Engineer: The target is a peptidase inhibitor of family I36.

Target sequence: MFIPRTKIRGAATAAAMAATLIGLGAGTAGAADWPPLQEGGYLYAGSNGSGTVTAVDLDDLGTCHTPSRASLSIQIVSGSRSVVVYSGAGCTGASWASGSLAQSNLPWAALSYRVVPA

Starting binder: QEEEELIEEFIEIMKRIAEKNGLKFYYVPASEDYLIAFALSKGDEARIYRLHKDNKTISSIRLQRRDVEKLLQ

Predicted complex (target, then binder):
Amino acid sequence: MFIPRTKIRGAATAAAMAATLIGLGAGTAGAADWPPLQEGGYLYAGSNGSGTVTAVDLDDLGTCHTPSRASLSIQIVSGSRSVVVYSGAGCTGASWASGSLAQSNLPWAALSYRVVPA
Amino acid sequence: QEEEELIEEFIEIMKRIAEKNGLKFYYVPASEDYLIAFALSKGDEARIYRLHKDNKTISSIRLQRRDVEKLLQ
């Protein structure tokens, strides 16, 4: 018994793509595949939601945080809070505000952040 | 297919956020540059959010609620 060529495209391709998406090839082509969106604020040390994650306490309004690692990207799913990131430590230098929903690479490496009302 | 699943994920999340925060949710027609655009409104303020096709970036701008409603027409 043999498999028709048209069915190979459907079933076999799906299985191969799933394995490829987990492997090194998917990593290159899937560099824009962010972590699944979830409620909360998350700063990432790498681009496209990659690398070490800093979970942001969205209820800690106004407090400046300077994590040990710079952040290159952000995901935030809120409705009432925004993260302001800064290019310098201690919330100094240039600033960029995420708004209440964002999934984006940051305009520069962010050294510090604070939470504000959106 | 992948785009439809991503759009459905965004819509579900946005509905949850809108409900939790007492916000109005609007659905905006997609463009050739965006998979979906939508807006959340609170009082006289609103934000329109866009999911970009090429890198799946979500970006937003702040608008007056009446301006968002015009975009939905």

Analyst: Every structure and binding outcome here comes from computation rather than experiment.

Engineer: With the starting binder as the template, would a mutant carrying I17A, Y49L and N55T outcompete it?

Analyst: No, it is predicted to lose badly. In the template, helix residue I17 rests on target V77, strand residue Y49 hydrogen-bonds to target S100 and packs against L101, and loop residue N55 grazes target W34. The mutant has no reliable pose. Shrinking two contact residues may be responsible, but their effects can't be separated.

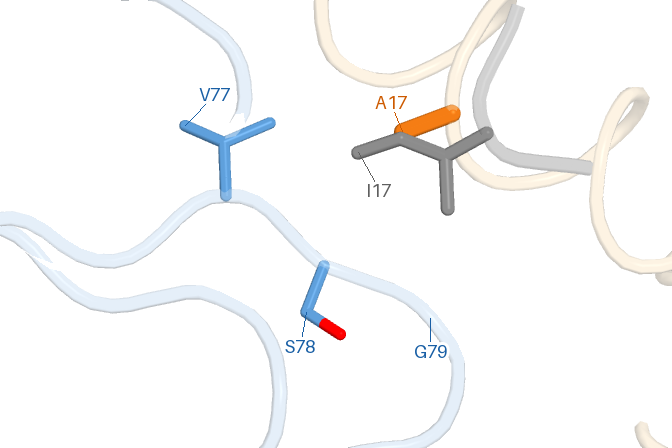
I17A near target V77, S78 and G79, overlaid on the template's pose, with the old side chain gray, the new one orange and target residues blue. Here and below, any dashes link polar atoms that lie close in one sampled model; only those that persist from model to model count as bonds in the text.

Engineer: Is binding gained or reduced with I17F, K56R and T57N?

Analyst: Gained, by a large predicted margin. The binder shifts, and F17 reaches target G79, S100 and L101 as well as V77. On the binder's fourth strand, R56 keeps the backbone hydrogen bond to target Q103 and adds contact with A32, while N57 meets target S104 as threonine did. Binder E9 and I58 give up some contacts. The broader ring plausibly covers this patch better, though all three mutations share the credit. This becomes the template.

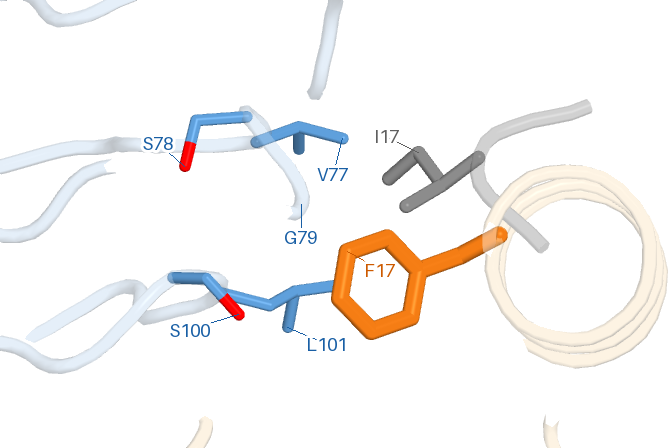
I17F beside target V77, S78, G79, S100 and L101.

Engineer: Compare the E9F, I58D mutant with the template: which binds more tightly?

Analyst: The template, by far, in the predictions. Binder E9 has no stable contact there, but I58 lies against target Q103 and pairs with it backbone to backbone. The mutant can't be placed with confidence. Aspartate is a poor strand former and costly to bury, so it may upset that pairing.

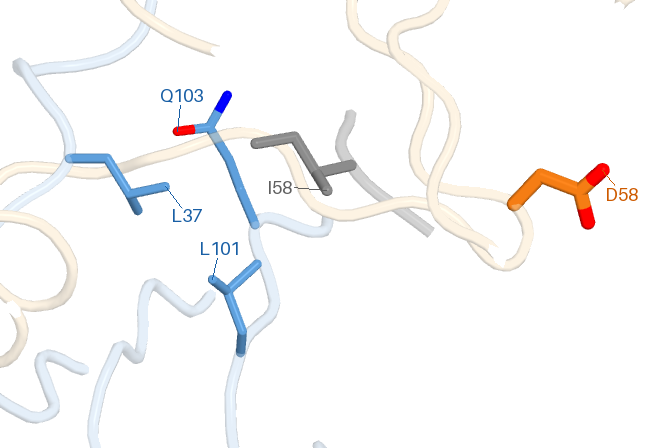
I58D overlaid on the template's pose, near target L37, L101 and Q103.

Engineer: Is the Y49I, N55M, R56F mutant worth pursuing for binding?

Analyst: No, it is expected to bind far worse. The template sets Y49 against target L101 and R56 against target A32, while the backbones of N55 and R56 bond to target W34 and Q103. No convincing complex emerges for the mutant, which suggests that hydrophobic side chains alone don't ensure a fit here.

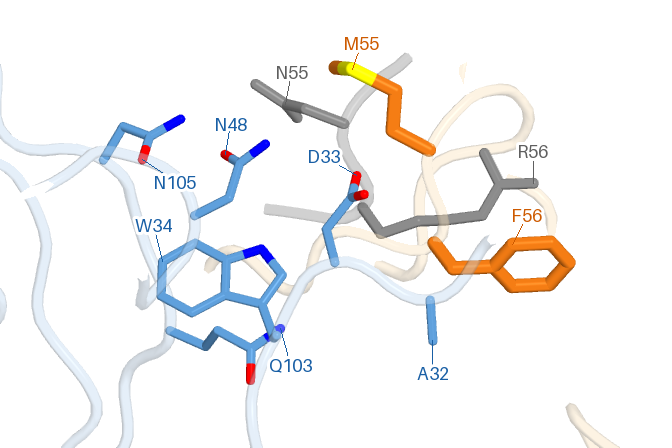
R56F and N55M among target A32, D33, W34, N48, Q103 and N105.

Engineer: Explain briefly how E3L, E9Q and N55T change binding.

Analyst: They boost predicted binding, so this is the new template. Binder Q9 packs against target L37 and hydrogen-bonds to its backbone, perhaps because an amide can donate a bond where glutamate cannot. Binder position 3 still has no lasting contact, and T55 loses the backbone bond to target W34. As the pose shifts, binder L6, F10 and I13 meet target L37, L101 and V77 respectively, while binder K20 loses its salt bridge to target E39.

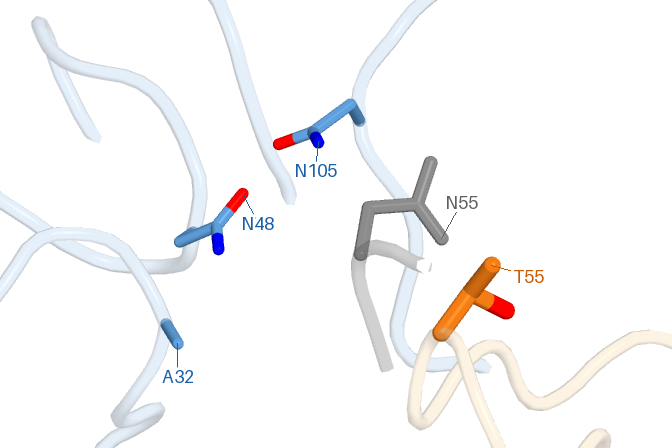
N55T with target A32, N48 and N105.

Engineer: Would the Y49Q, S60T mutant outcompete the template?

Analyst: No, it is predicted to fall far behind. In the template, Y49 bonds to target S100 and leans on L101, while strand residue S60 only brushes target S98. The mutant's placement is uncertain. Glutamine can hydrogen-bond but lacks tyrosine's flat packing face, a possible cause, although S60T may contribute.

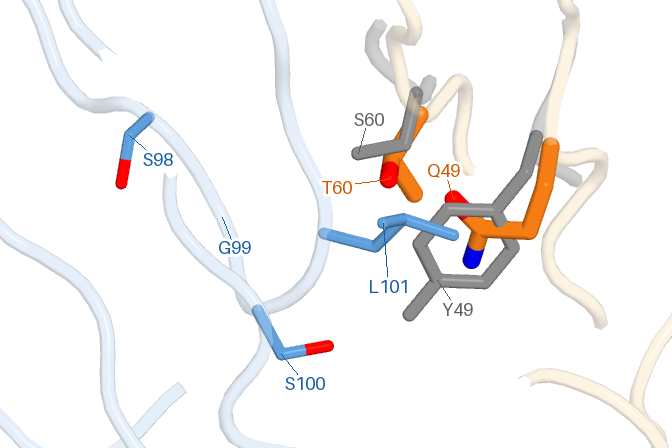
Y49Q and S60T overlaid on the template's pose, near target S98, G99, S100 and L101.

Engineer: Do E5D, R56I and R62N raise or reduce binding?

Analyst: They sharply reduce predicted binding. Of the three original residues, only R56 steadily touches the target, lying against W34 and bonding through its backbone to Q103. No trustworthy pose remains. Short, branched isoleucine may be unable to follow arginine's path along the surface, but that mutation isn't isolated.

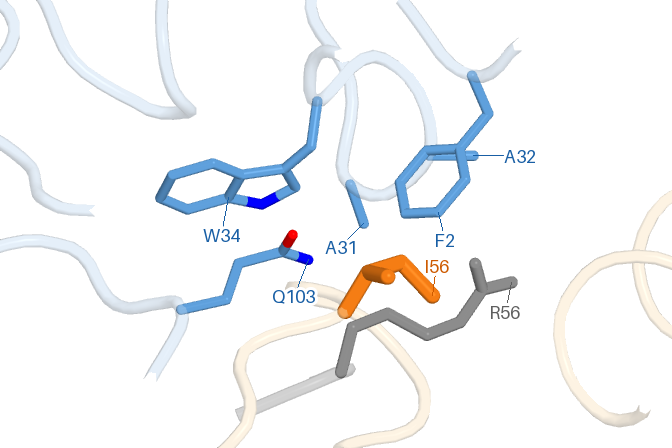
R56I near target F2, A31, A32, W34 and Q103.

Engineer: Which binds more tightly, the template or a mutant with F17I, Y49I and R56S?

Analyst: The template is predicted to, by a wide margin. Its F17 contacts target G79, its Y49 target S100 and L101, and its R56 target W34 and Q103. All three side chains shrink, and the mutant finds no dependable position, plausibly because packing thins in several places at once.

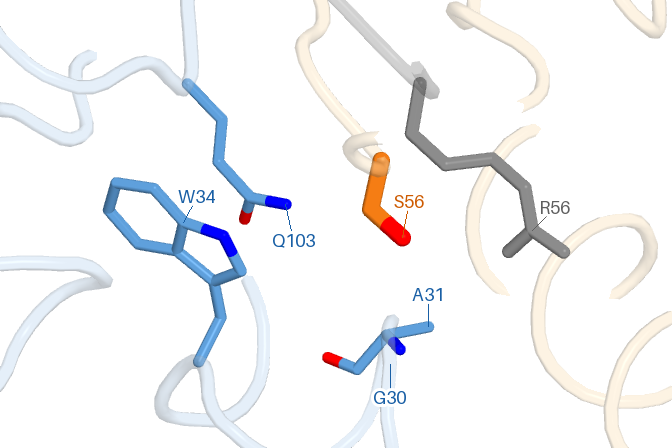
R56S near target G30, A31, W34 and Q103.

Engineer: Is F10Y with R62D worth pursuing?

Analyst: No, its computed binding is worse. Binder F10 packs against target L101, whereas Y10 merely skims target L37. Binder position 62 has no steady partner either way. The shifted pose gains polar contacts through binder K20, T55 and R56, but L6 and Q9 let go of target L37. The added hydroxyl may suit this nonpolar patch poorly, though the charge reversal could also matter.

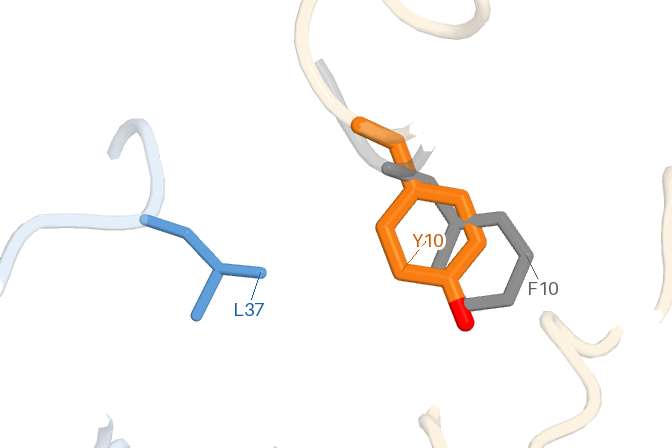
F10Y beside target L37, with the template overlaid on the mutant's pose.

Engineer: How does Y49M alone change binding?

Analyst: It severely erodes predicted binding. Binder M49 still touches target L101, but the hydrogen bond to target S100 is gone and the binder sits differently. As a single mutation, this shows that the position matters. Tyrosine's rigid ring may hold an orientation that flexible methionine cannot.

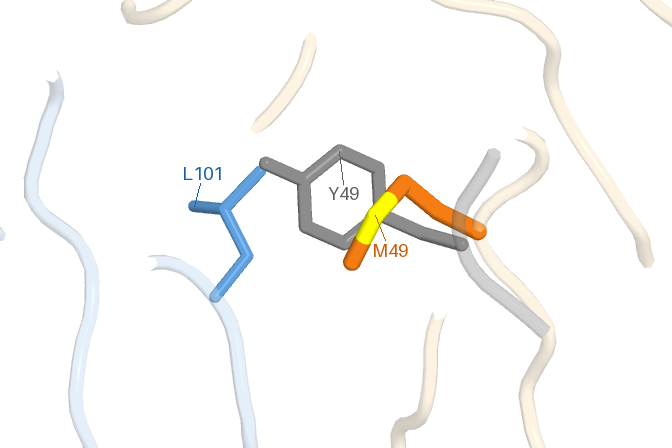
Y49M beside target L101, with the template overlaid on the mutant's pose.

Engineer: Would the M14V mutant outcompete the template?

Analyst: Yes, it is predicted to, and it becomes the template. In the binder's helix, M14 packs against target L101, while V14 hardly reaches it. Binder Y49 and N57 also lose hydrogen bonds to target S100 and S104, so the contacts don't explain the gain. The result does suggest that Y49's value goes beyond its hydrogen bond.

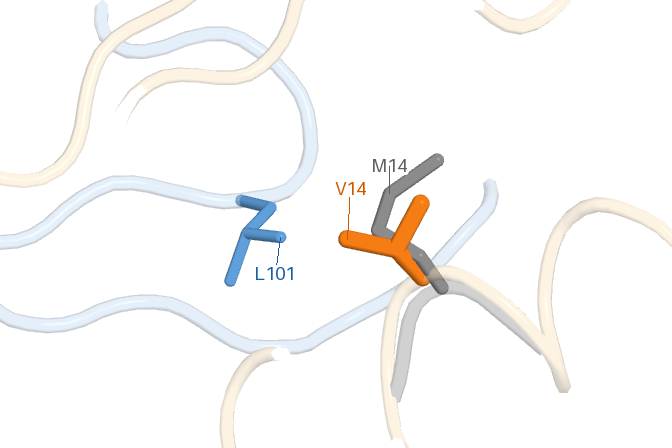
M14V beside target L101.

Engineer: Is binding gained or reduced with L6F and L23W?

Analyst: Gained, in the predictions, and both are carried forward. Binder F6 lies against target L37 as leucine did, and loop position 23 has no stable contact before or after. Elsewhere, binder R47 and S60 gain hydrogen bonds to the backbones of target A118 and S98, and Y49 regains its bond to target S100. The larger ring may seat the helix better, or W23 may act indirectly.

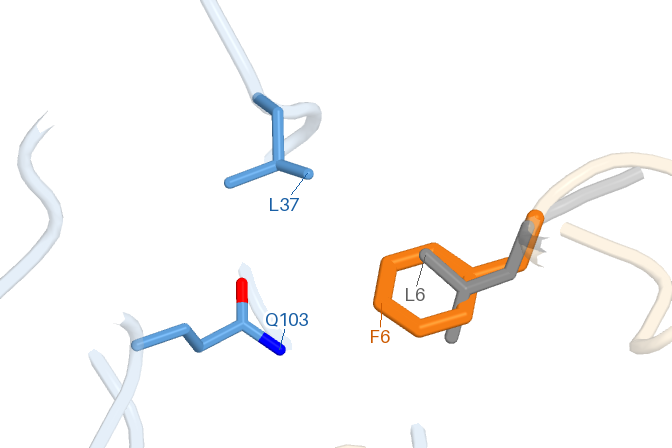
L6F near target L37 and Q103, with the earlier binder overlaid on the mutant's pose.

Engineer: Compare the F17W, D54N, R62H mutant with the template: which holds the target more tightly?

Analyst: The template, with much stronger predicted binding. The mutant sits in a different pose, where W17 keeps target V77, G79 and L101 but loses S78. Binder N54 loses a faint loop contact with target A31, and H62 lacks the bond R62 now makes to the backbone of target A118. Tryptophan may be too bulky, or histidine too short.

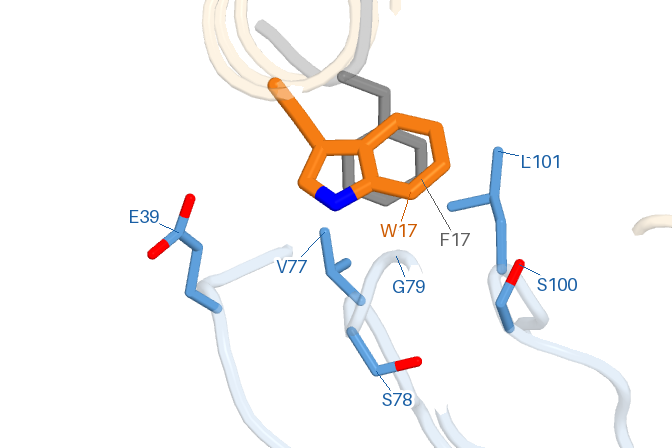
F17W among target E39, V77, S78, G79, S100 and L101, in the mutant's pose.

Engineer: Is the V14F, F17Q, S60K mutant worth pursuing?

Analyst: No, its modelled binding is far worse. Binder F14 only grazes target L101, as valine does, and Q17 keeps just target G79 from the patch F17 covers. K60 loses serine's hydrogen bonds to the target backbone at S98, S100 and L101. The pose shifts, costing binder R47, Y49 and I58 contacts too. Glutamine probably offers too little nonpolar surface, and lysine may not fit where serine does.

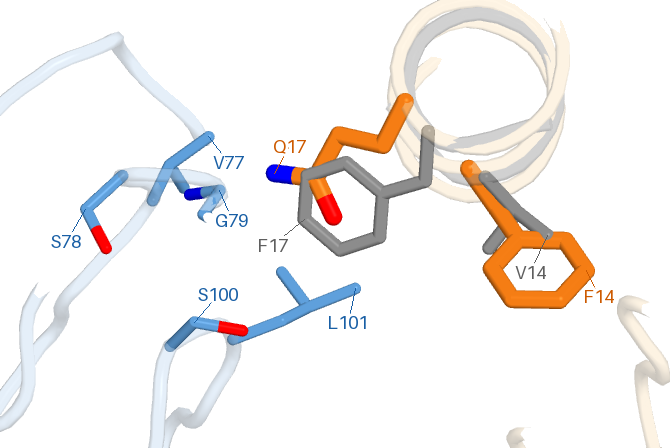
F17Q and V14F near target V77, S78, G79, S100 and L101, in the mutant's pose.

Engineer: Explain briefly what R62P does to binding.

Analyst: It greatly weakens predicted binding. Binder P62 loses the hydrogen bond to target A118's backbone. In the shifted pose, Q9 stops packing against target L37, and F10 and I13 leave target L101, although K20 regains its salt bridge to target E39. Proline lacks a backbone NH and may distort the strand, so the loss needn't reflect the missing arginine alone.

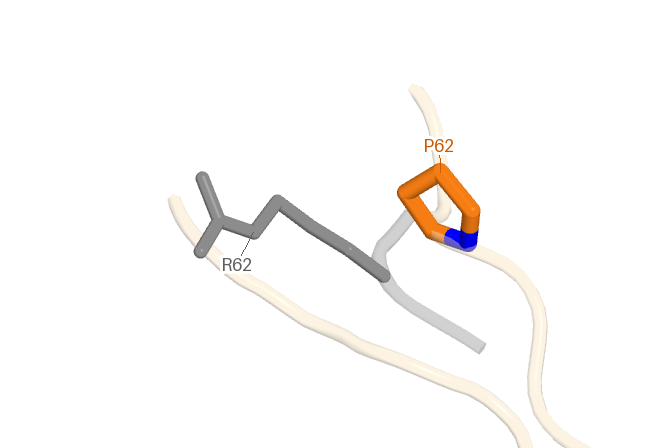
R62P with the template overlaid on the mutant's pose and no target residue near enough to draw.

Engineer: Would a mutant with Q9M, I13A and R47N outcompete the template?

Analyst: No, it is expected to lose heavily. Binder M9 touches target P36 instead of bonding to L37. Binder A13 gives up target V77 and L101 and only brushes L37, while N47, on the third strand, loses the bond to target A118. The binder shifts, losing the bond from Y49 to target S100 and bringing its E2 near the like-charged target D33. Shorter side chains at 13 and 47 and the missing amide at 9 could all contribute.

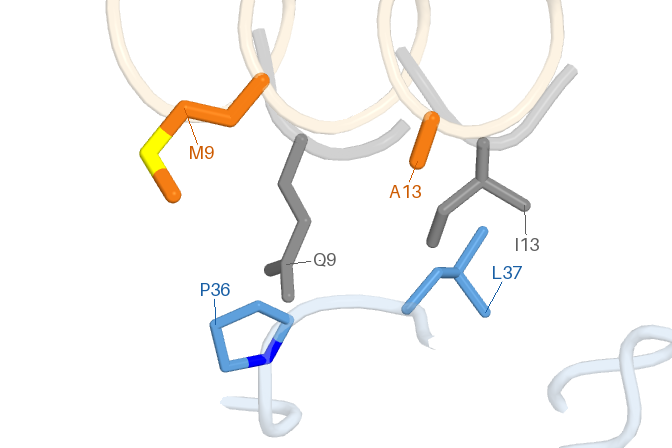
I13A and Q9M near target P36 and L37, in the mutant's pose.

Engineer: Which design is best overall?

Analyst: The one carrying E3L, L6F, E9Q, M14V, I17F, L23W, N55T, K56R and T57N. It has a confidently modelled interface and is predicted to bind far better than the start.

Final binder: QELEEFIEQFIEIVKRFAEKNGWKFYYVPASEDYLIAFALSKGDEARIYRLHKDTRNISSIRLQRRDVEKLLQ

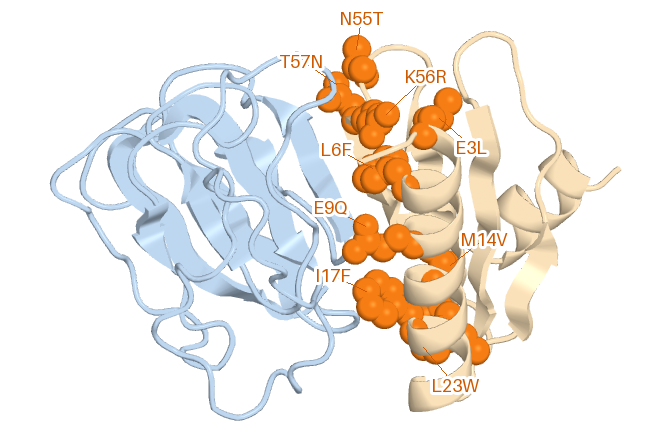
The whole final complex, with the target pale blue, the binder pale orange and side chains that differ from the start as orange spheres.

Engineer: What does this target want from a binder?

Analyst: The predictions favor a helix that covers target L37, V77 and L101 with nonpolar side chains: phenylalanine at binder positions 6, 10 and 17, and isoleucine at 13. Valine is preferred to methionine at 14. Beside these, binder Q9 bonds to target L37's backbone, and R16 forms a salt bridge with target E39.

On the binder's strands, they favor tyrosine at 49 against target S100 and L101, and a hydrophobic I58 pairing with target Q103, flanked by a long R56 on target A32 and a polar N57 on target S104. A small S60 and long arginines at 47 and 62 supply hydrogen bonds to the target's backbone.

They most clearly disfavor methionine at binder position 49 and proline at 62. Other cautions come from combined mutations and are less certain: avoid other replacements for Y49, small, polar or oversized residues at 17, tyrosine at 10, alanine at 13, short or hydrophobic residues at 56, and charge at 58 or 60.